Side-chain replacements in a nanobody against an anti-sigma factor antagonist

The target is an anti-sigma factor antagonist from Actinophytocola.

Target sequence: MSSEAFQEDSPGPRGFSVDVEDHGETVVLNVVGEVDLVTAPVLEESITTVLARNPEMVVVDLTEVGFLASVGMSVLIGCNEQAGDDTRFRLVASGASTFRPMELTGVADVIQIFPTREQAMTED

Starting nanobody, numbered sequentially along the chain: QVQLVESGGGLVQAGGSLRLSCAASGYTIDDYSFGWFRQAPGKEREGVAAMLAKGDKTLYADSVKGRFTISRDKGKNTVYLQMDSLKPEDTATYYCAAFPPGSSATVTQQWGQGTQVTVSS

Co-folded model of the target and the binder:
């Protein structure tokens, strides 16, 4: 008997979440949901907490992000500036919900963006 | 695990006011950030207000700025949304959301079943 057998109605779309994954000298933040007015500051706090550990690299994986508002892009730019020369700051994004807005606004010109996590973690 | 229960919705005439409550249970929420979202039938969910634990900063969507006020009562473990000068466009199901501190290895949004607000013109 599975848990879905007891639901009268499924929950709505997946809520926002950030999962911090330690990969040795790299920290990956797996972001799910929508990055908007309410969630962008939460994302910012997660990233800045990780940056305070001074890892060699931070990868923000936006693959499961369904919407990225301008406030979210501003957070990413600010976090990239905080990383500076001390920490490599990279994004994983593709498609219309995340990469396209970042390309159109010029974020892709200032932050390295990769289509897959594997590329983000292995490229020099 | 934080459990959230929204209340205070109802039917109100345009120009009226409502105060939504979001009661938290399970443990103390002093370090949590909170937000209110709303969703009307057939529309995207939108964030309307947030209260960040750090600095007690508040944020509002442009569509509600000056009319809505988010607040918290730590003694009652409750977050509020005061909604004034209500418009028919504010008609939606309103959801409270809670977010653990960003130092957590996992931050997962929690919300309840929501409370209906209907503004008649």
């Amino acid at each position: 008997m599975s848990s879905e057998a007891f639901q009268e109605d499924s929950p709505g779309p997946r809520g926002f979440s950030v999962d911090v994954e330690d990969h040795g000298e790299t920290v990956v933040l797996n972001v799910v949901g929508e990055v908007d007015l309410v969630t962008a500051p939460v994302l910012e706090e997660s990233i800045t907490t990780v940056l305070a550990r001074n890892p060699e690299m931070v990868v923000v994986d936006l693959t499961e992000v369904g919407f990225l508002a301008s406030v979210g892009m501003s957070v990413l730019i600010g976090c990239n500036e905080q990383a500076g020369d001390d920490t490599r700051f990279r994004l994983v994004a593709s498609g219309a919900s995340t990469f396209r807005p970042m390309e159109l606004t010029g974020v892709a010109d200032v932050i390295q963006i990769f289509p897959t996590r594997e590329q983000a973690m292995t490229e020099d | 695990q934080v459990q959230l229960v929204e209340s205070g919705g109802g039917l109100v005439q345009a120009g009226g006011s409502l105060r939504l409550s979001c009661a938290a249970s399970g443990y103390t929420i002093d370090d949590y950030s909170f937000g209110w979202f709303r969703q009307a039938p057939g529309k995207e969910r939108e964030g309307v207000a947030a209260m960040l634990a750090k600095g007690d900063k508040t944020l509002y969507a442009d569509s509600v700025k000056g009319r809505f006020t988010i607040s918290r009562d730590k003694g009652k473990n409750t977050v509020y949304l005061q909604m004034d000068s209500l418009k028919p466009e504010d008609t939606a199901t309103y959801y409270c959301a809670a977010f653990p501190p960003g130092s957590s290895a996992t931050v997962t949004q929690q919300w309840g079943q929501g409370t209906q607000v209907t503004v008649s013109s």

Every structure and outcome described here is a computational prediction, not a measurement.

Trial 1 changes four residues in the binder's CDR3 loop, Phe99 to Leu, Gly102 to Ser, Ala105 to Gly and Thr106 to Arg, and the modelled interface deteriorates sharply. In the starting design, Phe99 lies against a largely hydrophobic patch formed by the target's Phe16, Val38, Thr39 and Val42. Leucine may cover it less well, but the variant has no reliable pose and no single change can be blamed. The starting design remains the template, the best design so far, on which each new trial is built.

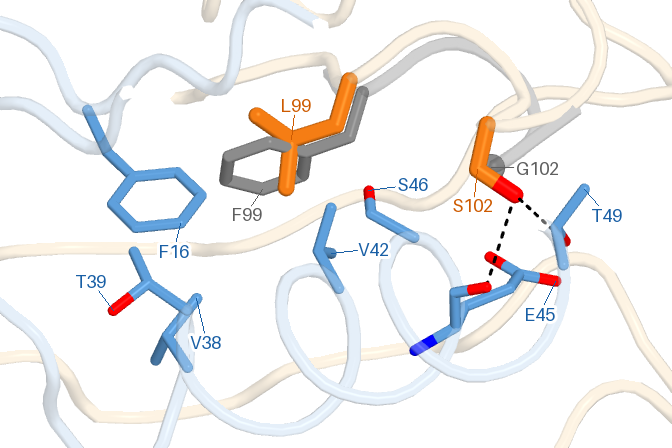
Phe99 to Leu and Gly102 to Ser, with old side chains gray, new ones orange, and target residues including Phe16, Val42 and Glu45 blue. These views use one predicted model apiece and draw its polar contacts as dashes; the text follows the consensus of the predictions, so the two can differ.

Trial 2, Gly102 to Asn alone, is predicted to impair binding. The glycine backbone hydrogen-bonds to Glu45 on a target helix, whereas asparagine bonds to the neighboring Ser46 instead. The new bond apparently does not make up for the old one.

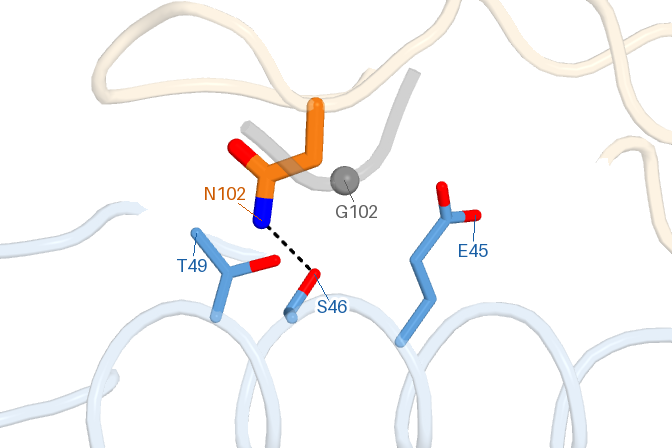
Gly102 to Asn beside target Glu45, Ser46 and Thr49.

Trial 3 combines Leu52 to Phe, Phe99 to Arg, Gly102 to Ser and Thr108 to Asn, and is far inferior by the score. In the template, Leu52 of CDR2 rests on target Pro41, and Thr108 of CDR3 on target Ser17. The variant cannot be placed with confidence. One plausible cause is the cost of burying a charged arginine against the hydrophobic patch.

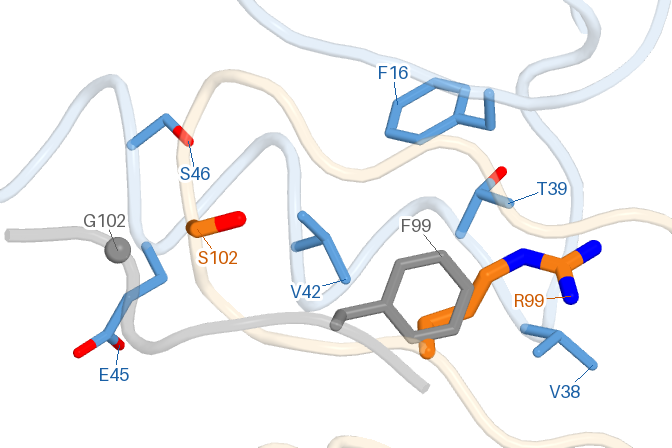
Phe99 to Arg and Gly102 to Ser near target Phe16, Val38, Val42 and Glu45.

In trial 4, Leu52 to Trp, Gly102 to His, Ala105 to His and Gln109 to Leu are together predicted to impair binding. The template's Gln109, in CDR3, lies against target Gly15 and Phe16 and hydrogen-bonds to the Phe16 backbone through both its main chain and its side chain. Leucine cannot make the side-chain bond, and the other replacements add bulk. Either could matter, but the resulting pose is too uncertain to tell.

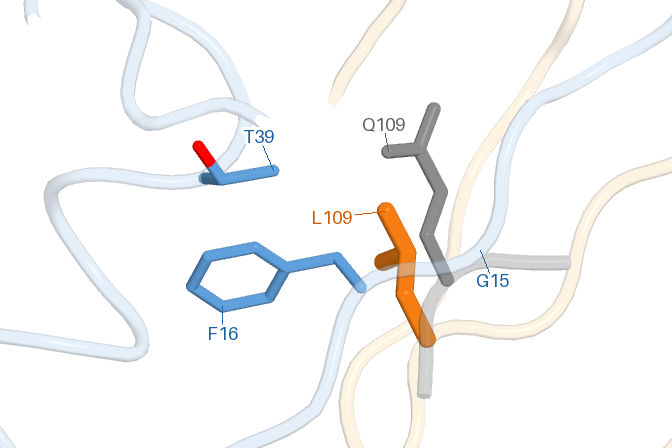
Gln109 to Leu with target Gly15, Phe16 and Thr39.

Trial 5 introduces Ala50 to Phe, Phe99 to His, Gly102 to Pro and Ser104 to Asp, and the modelled interface deteriorates greatly. The small Ala50 of CDR2 touches target Val38, where a phenyl ring may not fit, while histidine offers the hydrophobic patch a more polar partner. No dependable pose emerges to test these ideas.

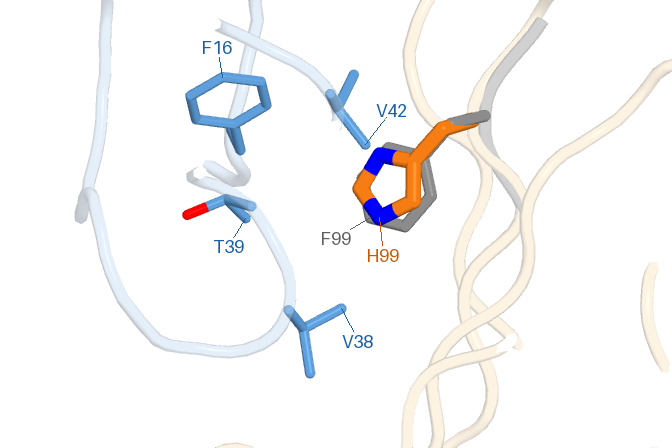
Phe99 to His, overlaid on the template's pose, with target Phe16, Val38, Thr39 and Val42.

Trial 6, with Phe99 to Pro, Pro101 to Phe, Val107 to Met and Thr108 to Ser, is predicted to impair binding severely. In the template, Val107 pairs backbone to backbone with Val18 in a target strand. The variant's position is unresolved, but losing the ring at 99 and relocating a proline could disturb both the packing and the loop shape behind this pairing.

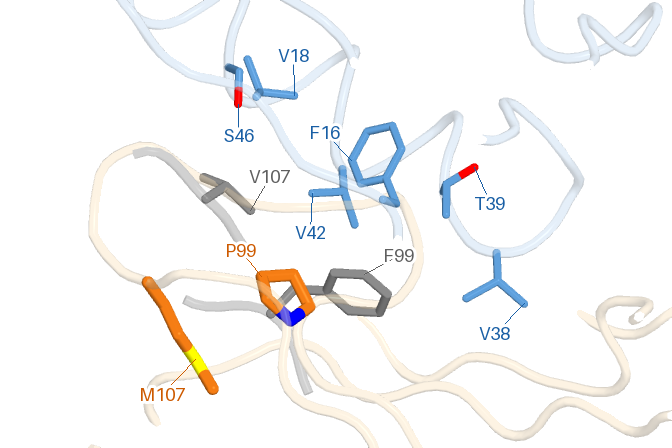
Phe99 to Pro and Val107 to Met, overlaid on the template's pose, near target Phe16, Val18 and Val42.

Trial 7 pairs Gly102 to Pro with Thr106 to Asp and is much inferior by the score. Thr106 hydrogen-bonds to target Asp19, so an aspartate here would bring two negative charges together. Proline, meanwhile, removes glycine's backbone NH and its flexibility. Without a trustworthy pose, both explanations remain inferences.

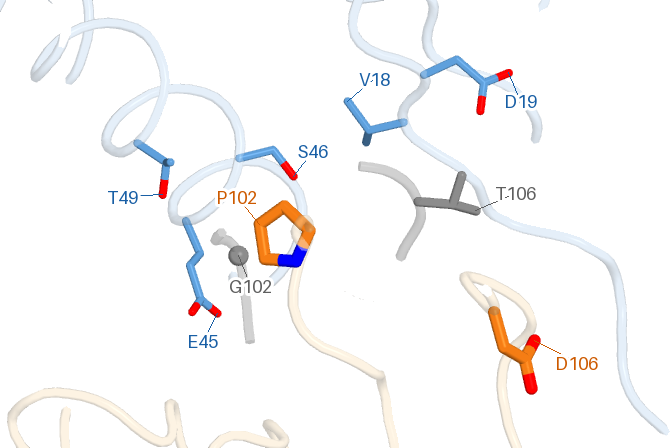
Gly102 to Pro and Thr106 to Asp near target Asp19, Glu45 and Ser46.

With Gly102 to Gln in trial 8, the modelled interface deteriorates. Glutamine rests against target Ser46 and hydrogen-bonds to it, and binder Val107 gains contact with target Val42. As with asparagine, however, the backbone bond to target Glu45 disappears. Added contacts need not make a better design.

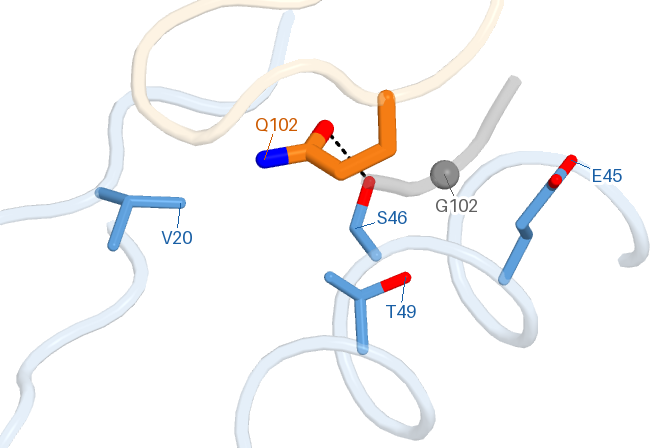
Gly102 to Gln with target Val20, Glu45, Ser46 and Thr49.

Trial 9 makes Gly35 to Asn in CDR1 and Leu52 to Phe in CDR2, which are predicted to impair binding strongly. Gly35 only grazes target Val38, and Leu52 meets target Pro41. Larger side chains may crowd this region, though the variant yields no credible pose to show it.

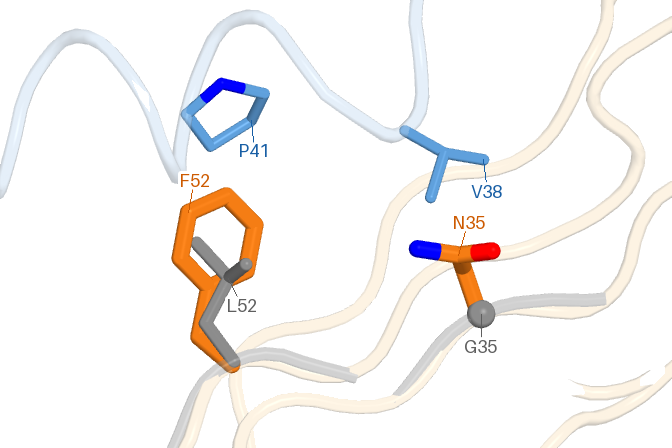
Leu52 to Phe and Gly35 to Asn, overlaid on the template's pose, with target Val38 and Pro41.

Trial 10 makes Ser33 to Thr in CDR1, and the modelled interface improves. Serine has no consistent contact with the target, whereas threonine reaches target Val42. Its extra methyl group probably extends the hydrophobic packing that binder Phe99 already provides there. This variant becomes the template.

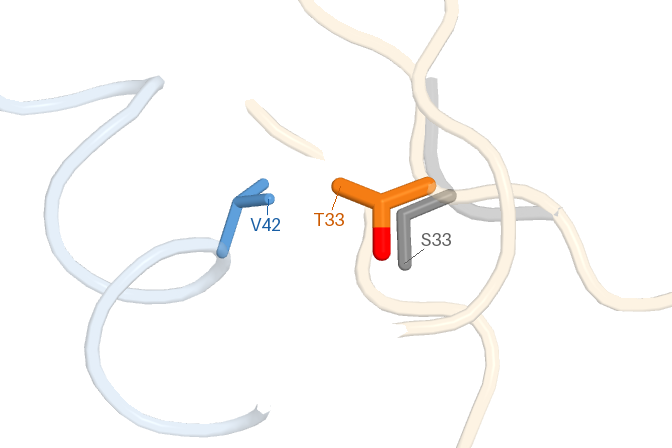
Ser33 to Thr beside target Val42.

Trial 11, Thr33 to Trp, is far inferior by the score. The defined contact with target Val42 gives way to an uncertain placement of the binder. A space that accepts an extra methyl group seems too small for an indole ring, and Thr33 stays.

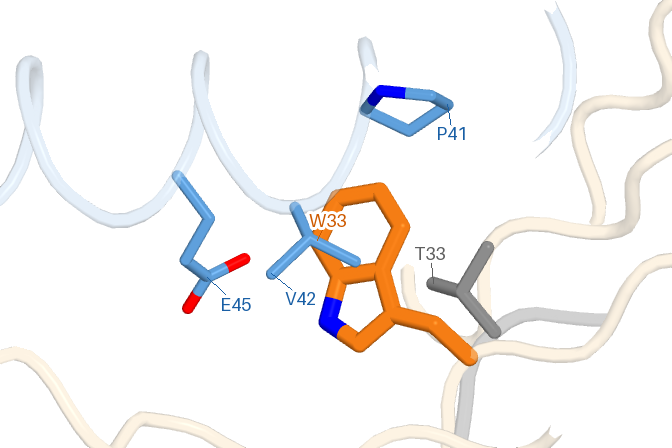
Thr33 to Trp with target Pro41, Val42 and Glu45.

In trial 12, Leu59 to Gly in CDR2 is predicted to impair binding. Leucine leans on target Pro41, while glycine merely brushes target Leu37. The loss of nonpolar contact is the likely cost, and Leu59 is kept.

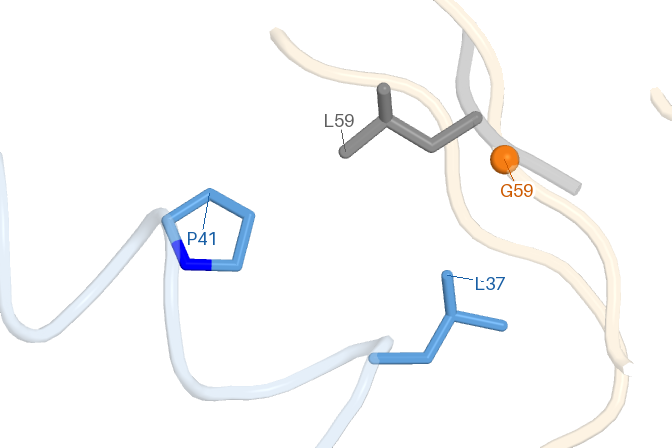
Leu59 to Gly with target Leu37 and Pro41.

Trial 13 brings together Leu52 to Glu, Phe99 to Leu, Gly102 to Phe and Val107 to Gly, and the modelled interface deteriorates badly. These replacements would put a charge by target Pro41, shrink the side chain on the hydrophobic patch, add bulk near target Glu45 and loosen the segment paired with target Val18. No reliable pose results, and their effects cannot be separated.

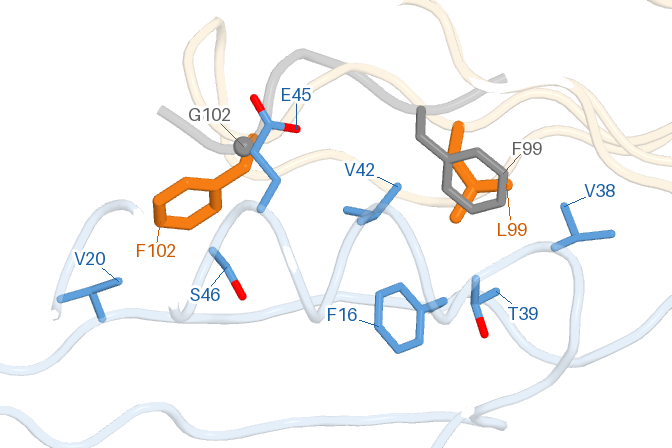
Phe99 to Leu and Gly102 to Phe near target Phe16, Val38, Val42 and Glu45.

Trial 14, Ser104 to Asn in CDR3, is inferior by the score. Serine has only a glancing contact with target Val20. Asparagine settles against target Arg53, and binder Thr106 gains packing on target Asp19, but binder Ala105 loses its backbone pairing with Val20. That loss may outweigh the gains in this template.

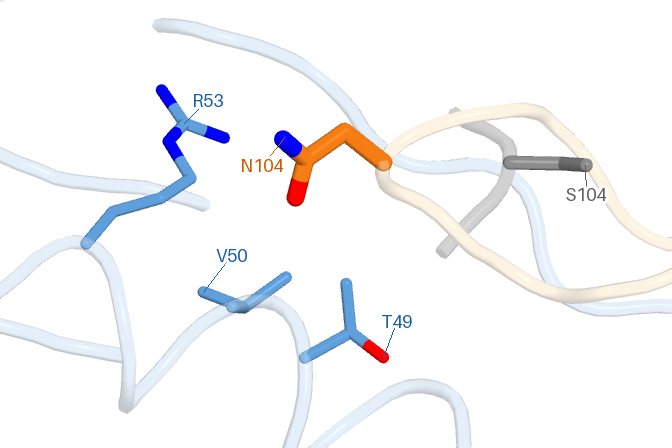
Ser104 to Asn, with the template overlaid on the new pose, beside target Thr49, Val50 and Arg53.

Trial 15 combines Ala53 to Arg in CDR2 with Pro101 to Thr in CDR3 and is predicted to improve binding. Alanine has no stable target contact, but arginine forms a salt bridge with target Glu45. Position 101 gives up its faint contact with that glutamate.

Elsewhere, binder Gly102, Ala105 and Thr106 lose their hydrogen bonds to target Glu45, Val20 and Asp19, respectively. Ala105 now touches target Ser46 and makes a backbone hydrogen bond to it, and binder Leu59 meets target Leu37. The salt bridge is an attractive explanation, but removing the proline may also let the loop resettle. Both replacements enter the template.

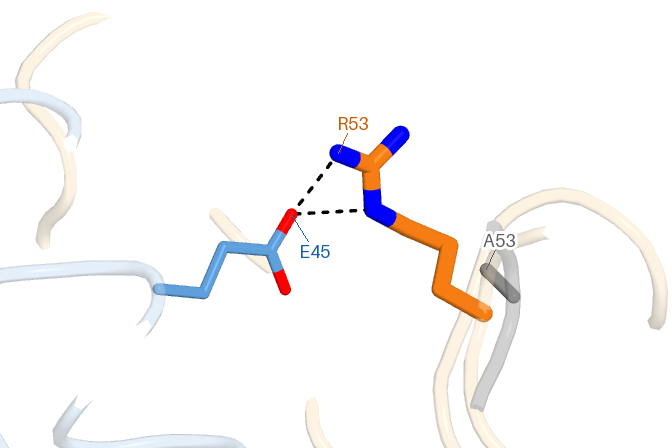
Ala53 to Arg beside target Glu45.

With Thr106 to Arg in trial 16, the modelled interface deteriorates sharply. Threonine now only skims target Val18, Asp19 and Val20, while arginine lies against Asp19 and forms a salt bridge. Binder Leu59 regains target Pro41 and binder Ala105 recovers its pairing with Val20, but Ala105 loses its hold on target Ser46 and Thr49. The arginine seems to draw the loop toward the strand at the helix's expense, and the template is unchanged.

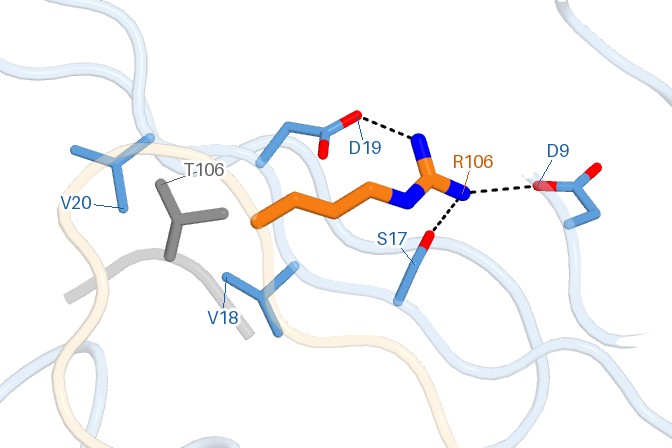
Thr106 to Arg near target Ser17, Val18, Asp19 and Val20.

Trial 17 makes Pro100 to Ile, Gly102 to Ser, Ala105 to Gly and Thr106 to Arg, and is far superior by the score. The pose shifts, and Arg106 forms its salt bridge with target Asp19 while Gly105 keeps the backbone bond to target Ser46, though without alanine's packing. Binder Thr101 now lies against target Glu45 and Ser46 and hydrogen-bonds to the glutamate. In exchange, binder Phe99 loses target Val38, and binder Gln109 loses its main-chain pairing with target Phe16.

Ser102 gains only a light touch on target Thr49, and neither proline nor isoleucine at 100 makes steady contact. Even so, replacing that proline may free the loop to reach strand and helix at once, although no variant isolates it. The other three replacements also appear in trial 1, with Phe99 to Leu and an earlier template, so context evidently matters. All four are carried forward.

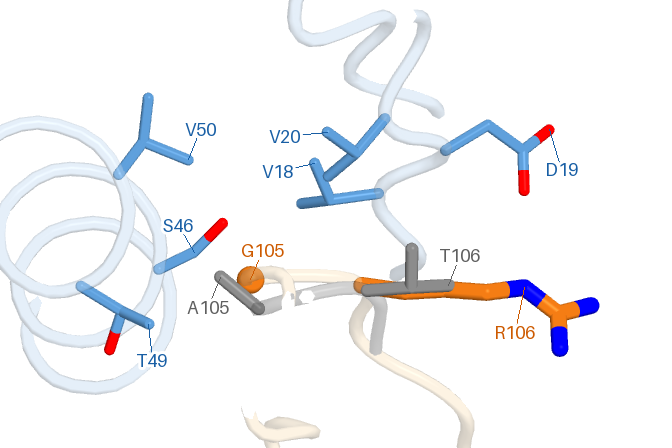
Ala105 to Gly and Thr106 to Arg near target Asp19, Val20, Ser46 and Thr49.

Trial 18, Leu59 to Tyr, is predicted to impair binding. Leucine contacts target Leu37, whereas tyrosine lies on target Pro41, and binder Val107 loses contact with target Ser17. The larger ring may nudge the binder out of its preferred fit.

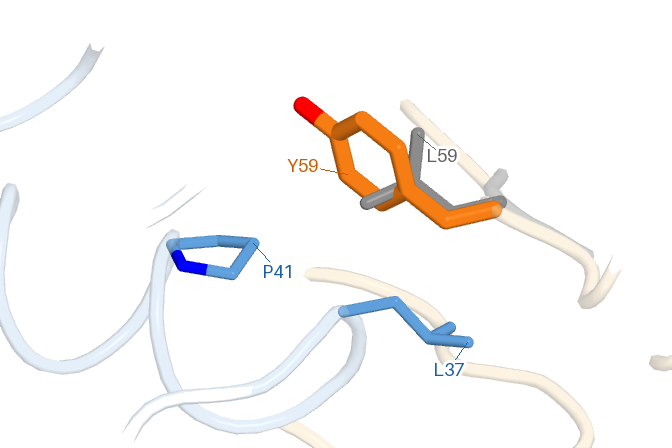
Leu59 to Tyr with target Leu37 and Pro41.

The best design overall is that of trial 17, which has a confidently predicted interface and is far superior to the start by the score. It carries Ser33 to Thr, Ala53 to Arg, Pro100 to Ile, Pro101 to Thr, Gly102 to Ser, Ala105 to Gly and Thr106 to Arg.

Final sequence: QVQLVESGGGLVQAGGSLRLSCAASGYTIDDYTFGWFRQAPGKEREGVAAMLRKGDKTLYADSVKGRFTISRDKGKNTVYLQMDSLKPEDTATYYCAAFITSSSGRVTQQWGQGTQVTVSS

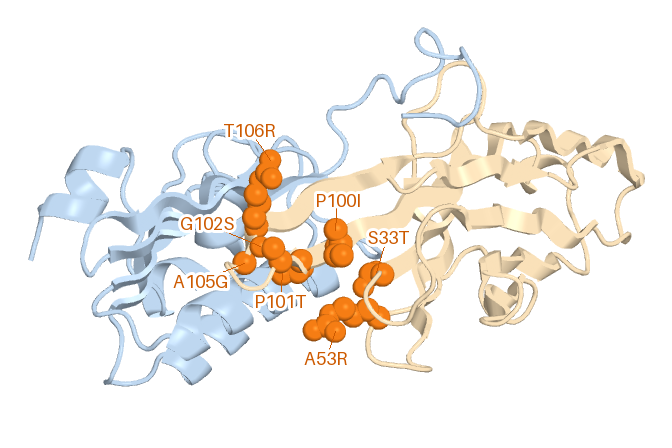
The final complex, with the target pale blue, the binder pale orange and side chains that differ from the start as orange spheres.

The predictions favor a binder that covers this target's nonpolar surface with side chains of fitting size. Binder Phe99 sits on target Phe16, Thr39 and Val42, joined at Val42 by the compact Thr33. Binder Phe37 and Ala50 cover target Val38, and leucines at 52 and 59 meet target Pro41 and Leu37. Along the target strand, binder Val107 supplies packing and backbone pairing with Val18, while the amide of binder Gln109 bonds to the Phe16 backbone.

Around this core, the predictions favor polar partners: Arg53 and Thr101 for target Glu45, the Gly105 backbone for target Ser46, and Arg106 for target Asp19, the last only alongside other CDR3 changes. They disfavor tryptophan at 33, glycine or tyrosine at 59 and, in the earlier loop, asparagine or glutamine at 102 and asparagine at 104. Every variant replacing Leu52 or Phe99 is also inferior by the score, though neither position is ever changed alone.